The target is a pyrin domain-containing protein from Characoidei, possibly a single domain of it.

Target sequence: MNIYSDYYTALEELNAEELKRFQWHLVQGVLDGKPPMAKVKVEGVSLDETVTQLMQFYDDKVAVNVTMTALRRMNQNQLARQLDQVLISGNGPPSSPSVTCNP

Starting nanobody, numbered sequentially along the chain: QVQLVESGGGLVQAGGSLRLSCAASGFTISGADGYWYRQAPGKEREWVAAIDDDGDSTRYADSVKGRFTISRDNAKNTVYLQMNSLKPEDTAVYYCNVIKAADPNTINDYWGQGTQVTVSA

This is the structural model for those sequences.
């Protein structure tokens, strides 16, 4: 599953008002040291376009952090955790040198 | 022909000031967001400041907050970066970036050529 599909699946649970709030956070800026997204890229656009613009504007690692931070600021902590689990557990780097055991 | 041209760079001693200008031609900056980035030799390009389309919202990287001020003058079609209390670590090529919706279905991401700022100890 590509990273675009993971973002879309997590964010499609947002209703229209929640999507608008998510876009508002992207425009205000969510990470210190990273630029806020331009208004023209996200205001009034669909979820598909929002994900596309987000992934084009930031590199992959920053895009994850921006998305999770925005969701947490919206009190969407379950969606933020689900996205974090998909990106760390399922598609993490194959560099684990030992057997990873869940507690 | 669409263009962004930076000016105002140069050599300055630590503690000094410079004002960078980014003049747009071929389009108006009204309705566009403006950004400044910088890149030191051997380092990744980093974001410095942002200003929204009407100038009401400005944002800064922590490393420049309180020393740099981004502004715009839509009548002169120009974005500015006032840099005060300059430090040697501010030495970099500074790039202007403007993001504007182009009619009908395109968002254009315009970049200037960069202007060198060198801060001597």
């Amino acid at each position: 599953m590509n990273i675009y599909s993971d973002y879309y699946t997590a964010l499609e649970e947002l209703n229209a008002e929640e999507l608008k709030r998510f876009q508002w956070h992207l425009v205000q800026g969510v990470l210190d040291g990273k630029p806020p997204m331009a208004k023209v890229k996200v205001e009034g656009v669909s979820l598909d376009e929002t994900v596309t613009q987000l992934m084009q504007f930031y590199d992959d690692k920053v895009a994850v952090n921006v998305t999770m931070t925005a969701l947490r600021r919206m009190n969407q902590n379950q969606l933020a955790r689900q996205l974090d689990q998909v990106l760390i557990s399922g598609n993490g780097p194959p560099s684990s040198p030992s057997v990873t055991c869940n507690p | 022909q669409v263009q962004l041209v930076e000016s105002g760079g140069g050599l300055v001693q630590a503690g000094g000031s410079l004002r960078l200008s980014c003049a747009a031609s071929g389009f108006t900056i009204s309705g566009a967001d403006g950004y400044w980035y910088r890149q030191a030799p051997g380092k990744e390009r980093e974001w410095v400041a942002a200003i929204d389309d009407d100038g009401d919202s400005t944002r800064y990287a922590d490393s420049v907050k309180g020393r740099f001020t981004i502004s715009r003058d839509n009548a002169k079609n120009t974005v500015y970066l006032q840099m005060n209390s300059l430090k040697p670590e501010d030495t970099a090529v500074y790039y202007c970036n403007v993001i504007k919706a182009a009619d009908p279905n395109t968002i254009n991401d315009y970049w200037g050529q960069g202007t060198q700022v060198t801060v001597s100890a």

All structures and binding effects here are computed, not measured.

Against the starting design, Y35->I in CDR1 is predicted to make a far poorer binder. The tyrosine lies against target P35 and F57 and hydrogen-bonds to the backbone of target P36 and A38. With isoleucine, no reliable bound structure emerges. It has neither the ring nor the hydroxyl, which suggests that the site depends on one or both.

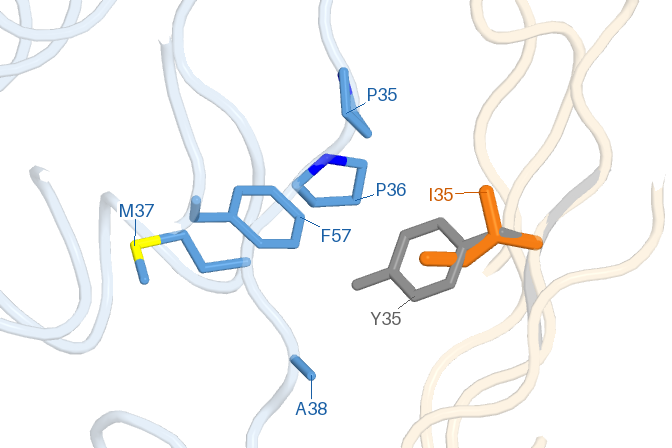
Y35->I, overlaid on the earlier design's pose near target P35, P36, A38 and F57, with the old side chain gray, the new one orange and target residues blue. Only one of the repeated predictions is pictured each time, with dashes for its possible hydrogen bonds; some don't hold up in repeat predictions, and the text doesn't count them.

Swapping in D52->Q in CDR2 gives a stronger predicted binder, which becomes the current lead. The aspartate forms a salt bridge with target K39. Glutamine gives that up, stays against the lysine and hydrogen-bonds to the backbone of target V27. A longer, neutral side chain that reaches V27 seems to be worth more here than the charge pair.

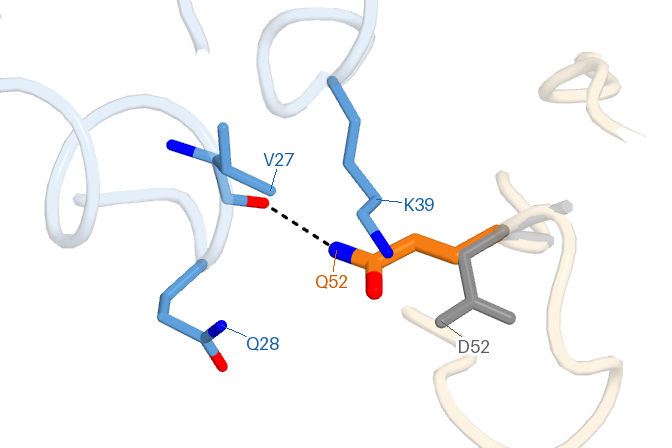
D52->Q beside target V27, Q28 and K39.

If D33->F + D53->N goes ahead, the current lead is expected to remain much the better binder. In CDR1, D33 touches target A38 and hydrogen-bonds to the backbone of target K39, while D53 in CDR2 pairs with that lysine's charge. The variant removes both carboxylates and has no dependable pose. This pairing alone cannot show which mutation is responsible.

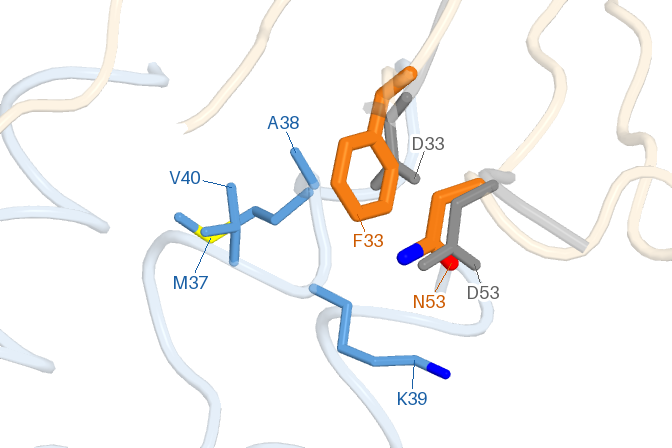
D33->F + D53->N near target A38, K39 and V40.

For A101->K + I107->Y, both in CDR3, the predicted change in binding is an increase, and this variant becomes the current lead. Tyrosine keeps the isoleucine's contacts with target V40 and K41, extends to target Q53 and hydrogen-bonds to the K41 backbone. K101 only grazes V40, where alanine sat against it. Framework D62 also gains a backbone hydrogen bond to target D32. The ring's wider coverage is a plausible cause, but neither mutation is tested alone.

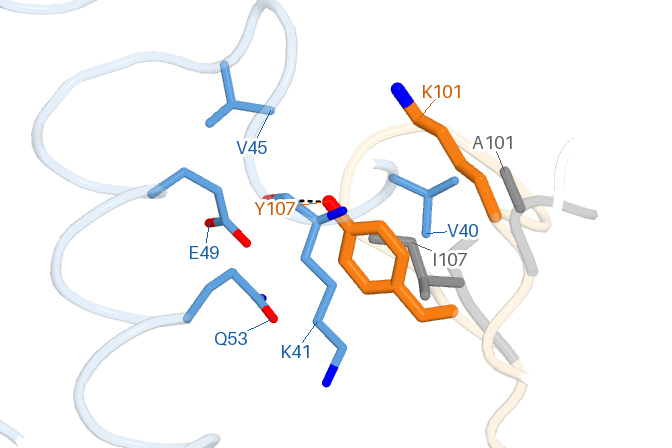
A101->K + I107->Y with target V40, K41, E49 and Q53.

Compared with the current lead, A50->M + Y107->F is predicted to leave binding about the same, so it is not kept. Methionine in CDR2 rests on target P36, as alanine does. Phenylalanine still covers target V40, K41 and Q53 but loses the hydrogen bond to K41, while binder D33 gains one to the V40 backbone. Unless these effects cancel, the hydroxyl at 107 is dispensable.

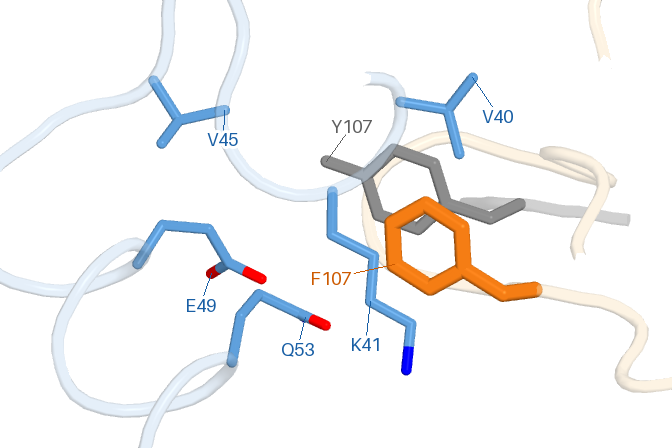
Y107->F beside target V40, K41 and Q53.

Introducing N105->S in CDR3 yields a binder predicted to be about as good, and the current lead stays. Asparagine lies against target E49, whereas the shorter serine makes no lasting contact. The asparagine's contact apparently contributes little.

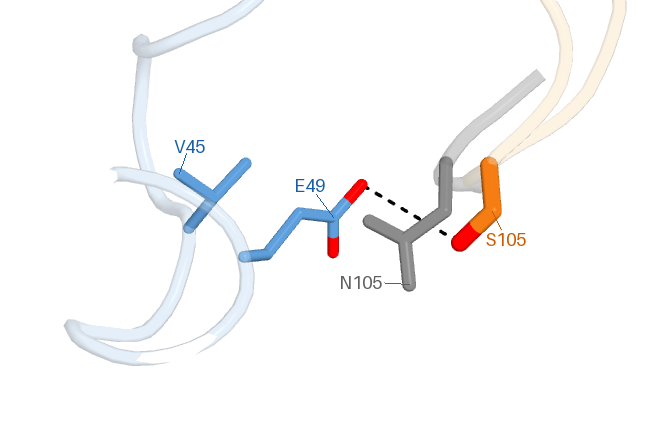
N105->S near target V45 and E49.

With N105->K, the current lead is expected to be roughly matched, and N105 is retained. Lysine touches target E49 as asparagine does. Opposite charges might seem a natural fit, but no salt bridge appears in the model.

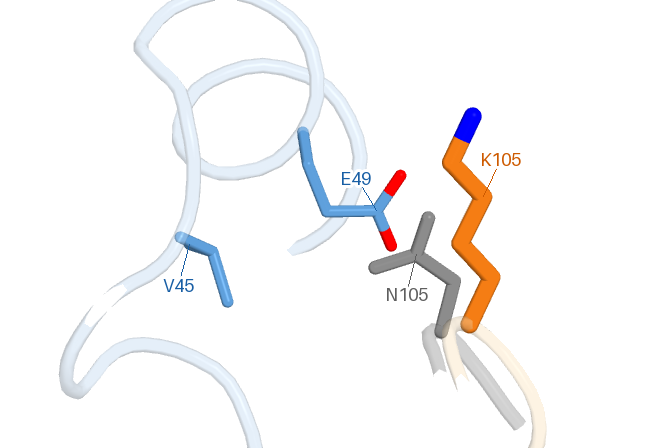
N105->K near target V45 and E49.

The computed effect of Y35->I + Y107->L is a large decrease in binding. Binder Y35 normally fits against target P35, P36, A38 and F57, and binder Y107 against V40, K41 and Q53. With both rings and their hydrogen bonds gone, the model finds no convincing complex. Y35->I is already damaging alone, so this says little about leucine at 107.

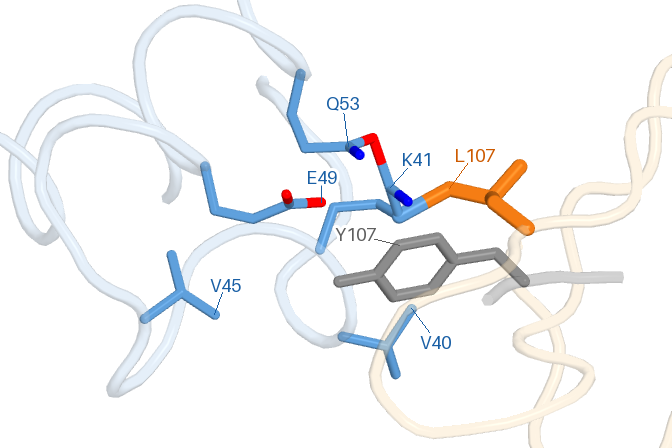
Y107->L beside target V40, K41 and Q53.

Relative to the current lead, G31->H + Y35->H in CDR1 is predicted to bind far more poorly. G31 only brushes target V40, while Y35 hydrogen-bonds to the backbone of target P36 and A38. The variant cannot be placed reliably. Histidine is aromatic but shorter than tyrosine and may not reach those partners, although added bulk at 31 could also be responsible.

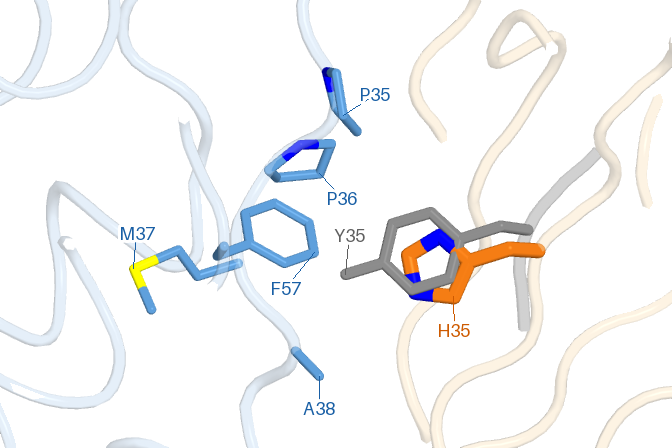
Y35->H near target P35, P36, A38 and F57.

Swapping in K100->D + N105->T in CDR3 leaves a weaker predicted binder, which is set aside. Position 100 hardly meets target V40 with either side chain. Threonine loses the contact with target E49, and binder D62 loses its backbone hydrogen bond to target D32. Since serine at 105 gives up E49 without penalty, the charge reversal at 100 is a suspect, but the contacts do not settle it.

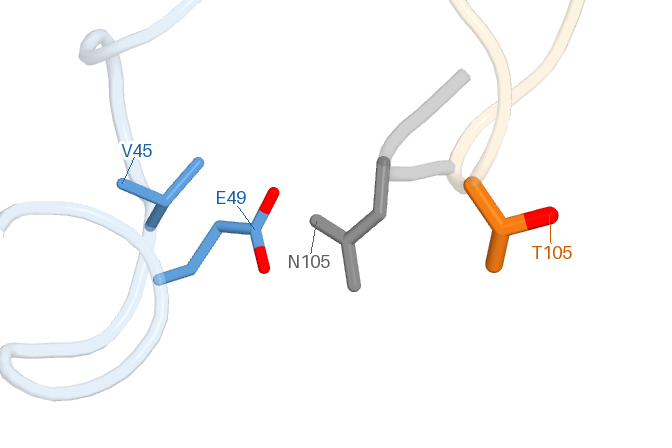
N105->T near target V45 and E49.

If A32->K + D54->E is adopted, the current lead is predicted to be the better binder by a wide margin. Neither A32 in CDR1 nor D54 in CDR2 holds a steady contact with the target, yet the variant has no trustworthy pose. Lost contacts cannot explain this. One possibility is that lysine disturbs the loop carrying binder D33 and Y35.

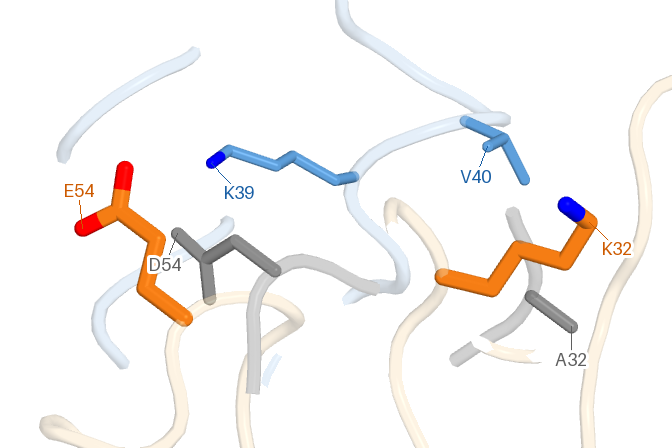
A32->K + D54->E near target K39 and V40.

For Q52->M + K100->L, the predicted change in binding is essentially none, and the current lead stands. Methionine loses the glutamine's hydrogen bond to target V27 but lies against V27, P36 and K39. Leucine drops the lysine's faint contact with target V40, and binder D33 gains a hydrogen bond to the V40 backbone. Nonpolar contact at 52 seems able to substitute for the polar bond.

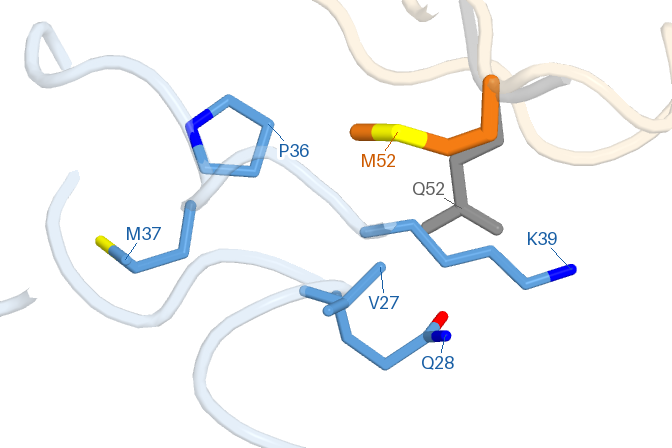
Q52->M among target V27, P36 and K39.

Against the current lead, R59->N + I99->P is predicted to give a poorer binder. R59 in CDR2 hydrogen-bonds to both the side chain and backbone of target Q28, while the shorter asparagine retains only the contact with target P36. Proline in CDR3 still touches target A38 and K41, as isoleucine does. Binder Y107 gains a hydrogen bond to target Q53, but framework Y37 and D62 lose their hold on target P35 and D32. Losing Q28 is a likely cost, though proline may also reshape CDR3.

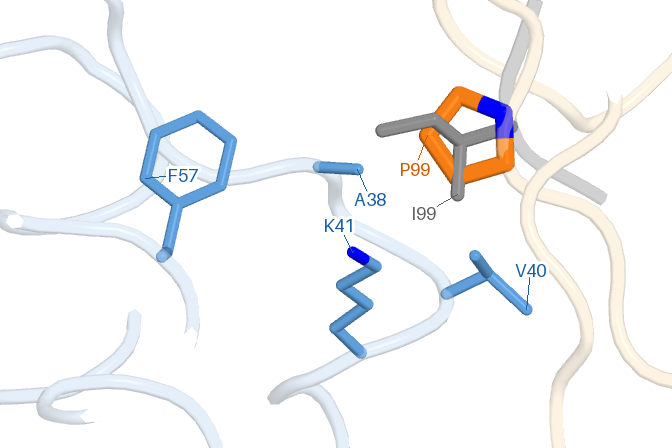
I99->P beside target A38, V40, K41 and F57.

Introducing D53->P + N105->L produces a stronger predicted binder, and both mutations enter the current lead. Proline replaces the salt bridge to target K39 with simple contact against that residue. Leucine lies against target E49, as asparagine did, and binder D33 adds a hydrogen bond to the backbone of target V40. That bond also appears in variants with unchanged predicted binding, so it is unlikely to explain the gain alone.

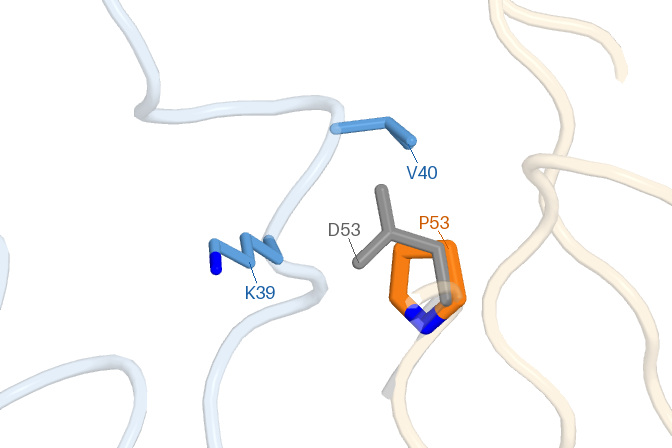
D53->P beside target K39 and V40.

If D33->F goes ahead on its own, the current lead is expected to stay far ahead as a binder. The aspartate fits against target A38 and K39 and hydrogen-bonds to the backbone of K39 and V40. Phenylalanine is bulky and cannot make such side-chain bonds, and no credible pose results. This mutation could by itself account for the earlier outcome of D33->F + D53->N.

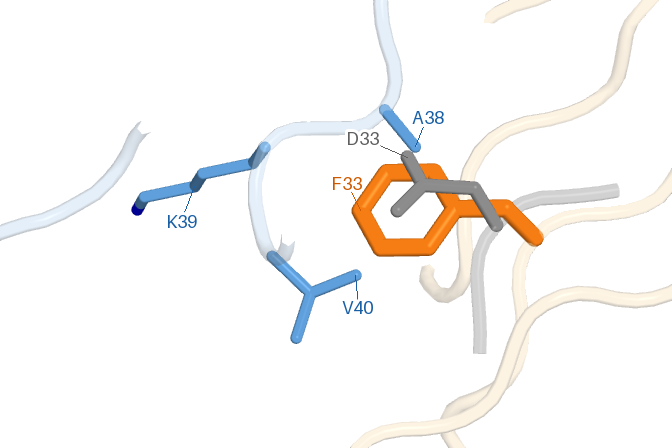
D33->F near target A38, K39 and V40.

The computed change in binding for the reversion P53->D is a decrease, so proline stays. Aspartate restores the salt bridge to target K39 in place of the proline's nonpolar contact. With L105 held constant, this isolates a benefit from proline. It may stiffen CDR2 or suit the lysine's hydrocarbon stem, whereas an exposed salt bridge must compete with water.

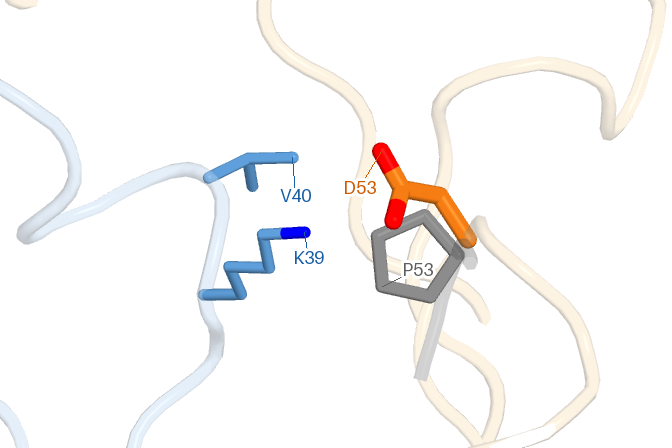
P53->D beside target K39 and V40.

Compared with the current lead, D54->E is predicted to leave binding essentially unchanged, and it is not carried forward. Aspartate only skims target K39, and glutamate makes no persistent contact. This tolerance points to A32->K as the likelier problem in the earlier pair, although the surrounding design has since changed.

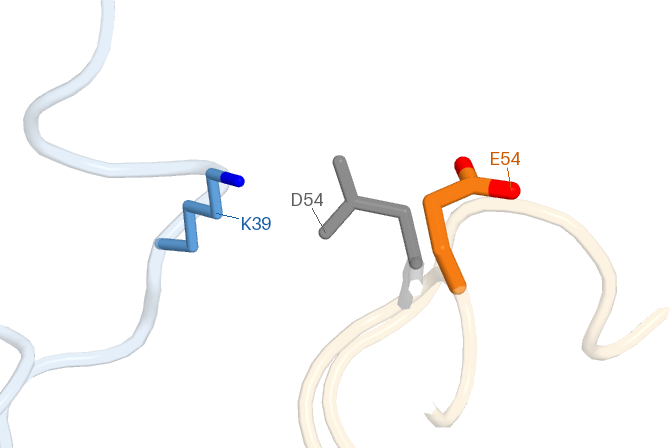
D54->E near target K39.

Swapping in D33->E + R59->S gives a much weaker predicted binder, and the current lead is kept. Glutamate preserves the contacts with target A38 and K39 and the K39 backbone hydrogen bond, but loses the bond to target V40. Serine abandons target Q28 and scarcely reaches P36. Binder Y35 also loses contact with target A38. Both sites appear weakened, and their shares of the loss cannot be separated.

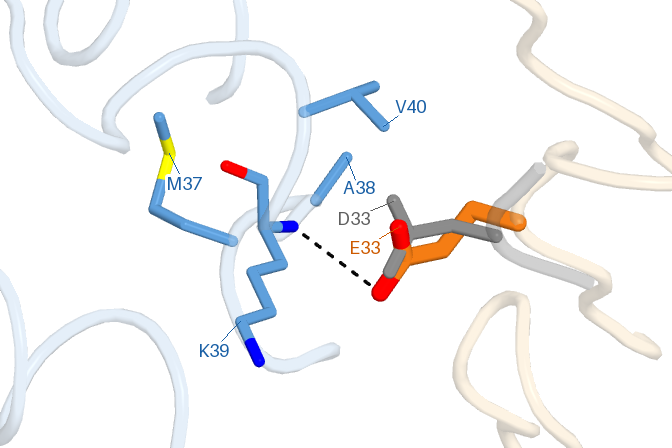
D33->E near target A38, K39 and V40.

The best design overall carries D52->Q + D53->P + A101->K + N105->L + I107->Y. It is predicted to bind far better than the starting nanobody, with moderate confidence in the modelled interface.

Final sequence: QVQLVESGGGLVQAGGSLRLSCAASGFTISGADGYWYRQAPGKEREWVAAIQPDGDSTRYADSVKGRFTISRDNAKNTVYLQMNSLKPEDTAVYYCNVIKKADPLTYNDYWGQGTQVTVSA

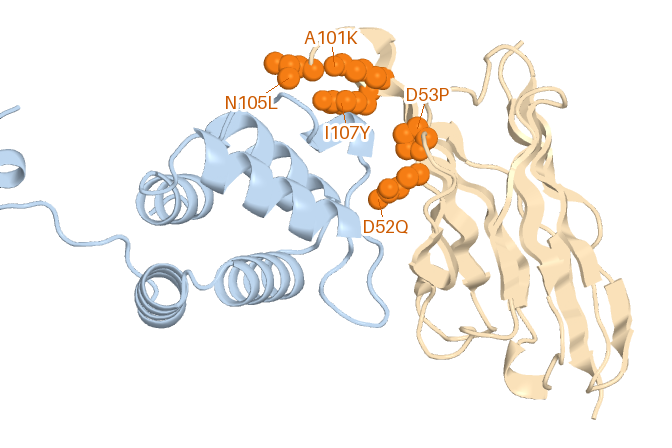
The whole final complex, with the target pale blue, the binder pale orange and side chains that differ from the start as orange spheres.

The predictions favor a binder that grips the target's loop around P35, P36 and A38 and the start of the following helix, K39 to K41. Tyrosine at binder position 35 and aspartate at 33 appear central, both hydrogen-bonding to target backbone, and every variant replacing either is predicted to bind far worse. Framework W47 and Y37 also lie against that loop, though neither is varied. Arginine at 59 reaches target Q28 and isoleucine at 99 touches A38 and K41. Both are worth keeping, with the caveat that each is only changed alongside another mutation.

Near target V27 and K39, the predictions prefer neutral side chains to aspartates: glutamine, or perhaps methionine, at binder 52 and proline at 53. Position 107 appears well served by an aromatic ring spanning target V40, K41 and Q53. Positions 54 and 105 tolerate the single substitutions tried, and K101 and L105 have no demonstrated benefit of their own.

The predictions argue most clearly against isoleucine at binder 35, phenylalanine at 33 and a return to aspartate at 53. On evidence from paired mutations only, they also discourage short side chains at 59, lysine at 32 and aspartate at 100.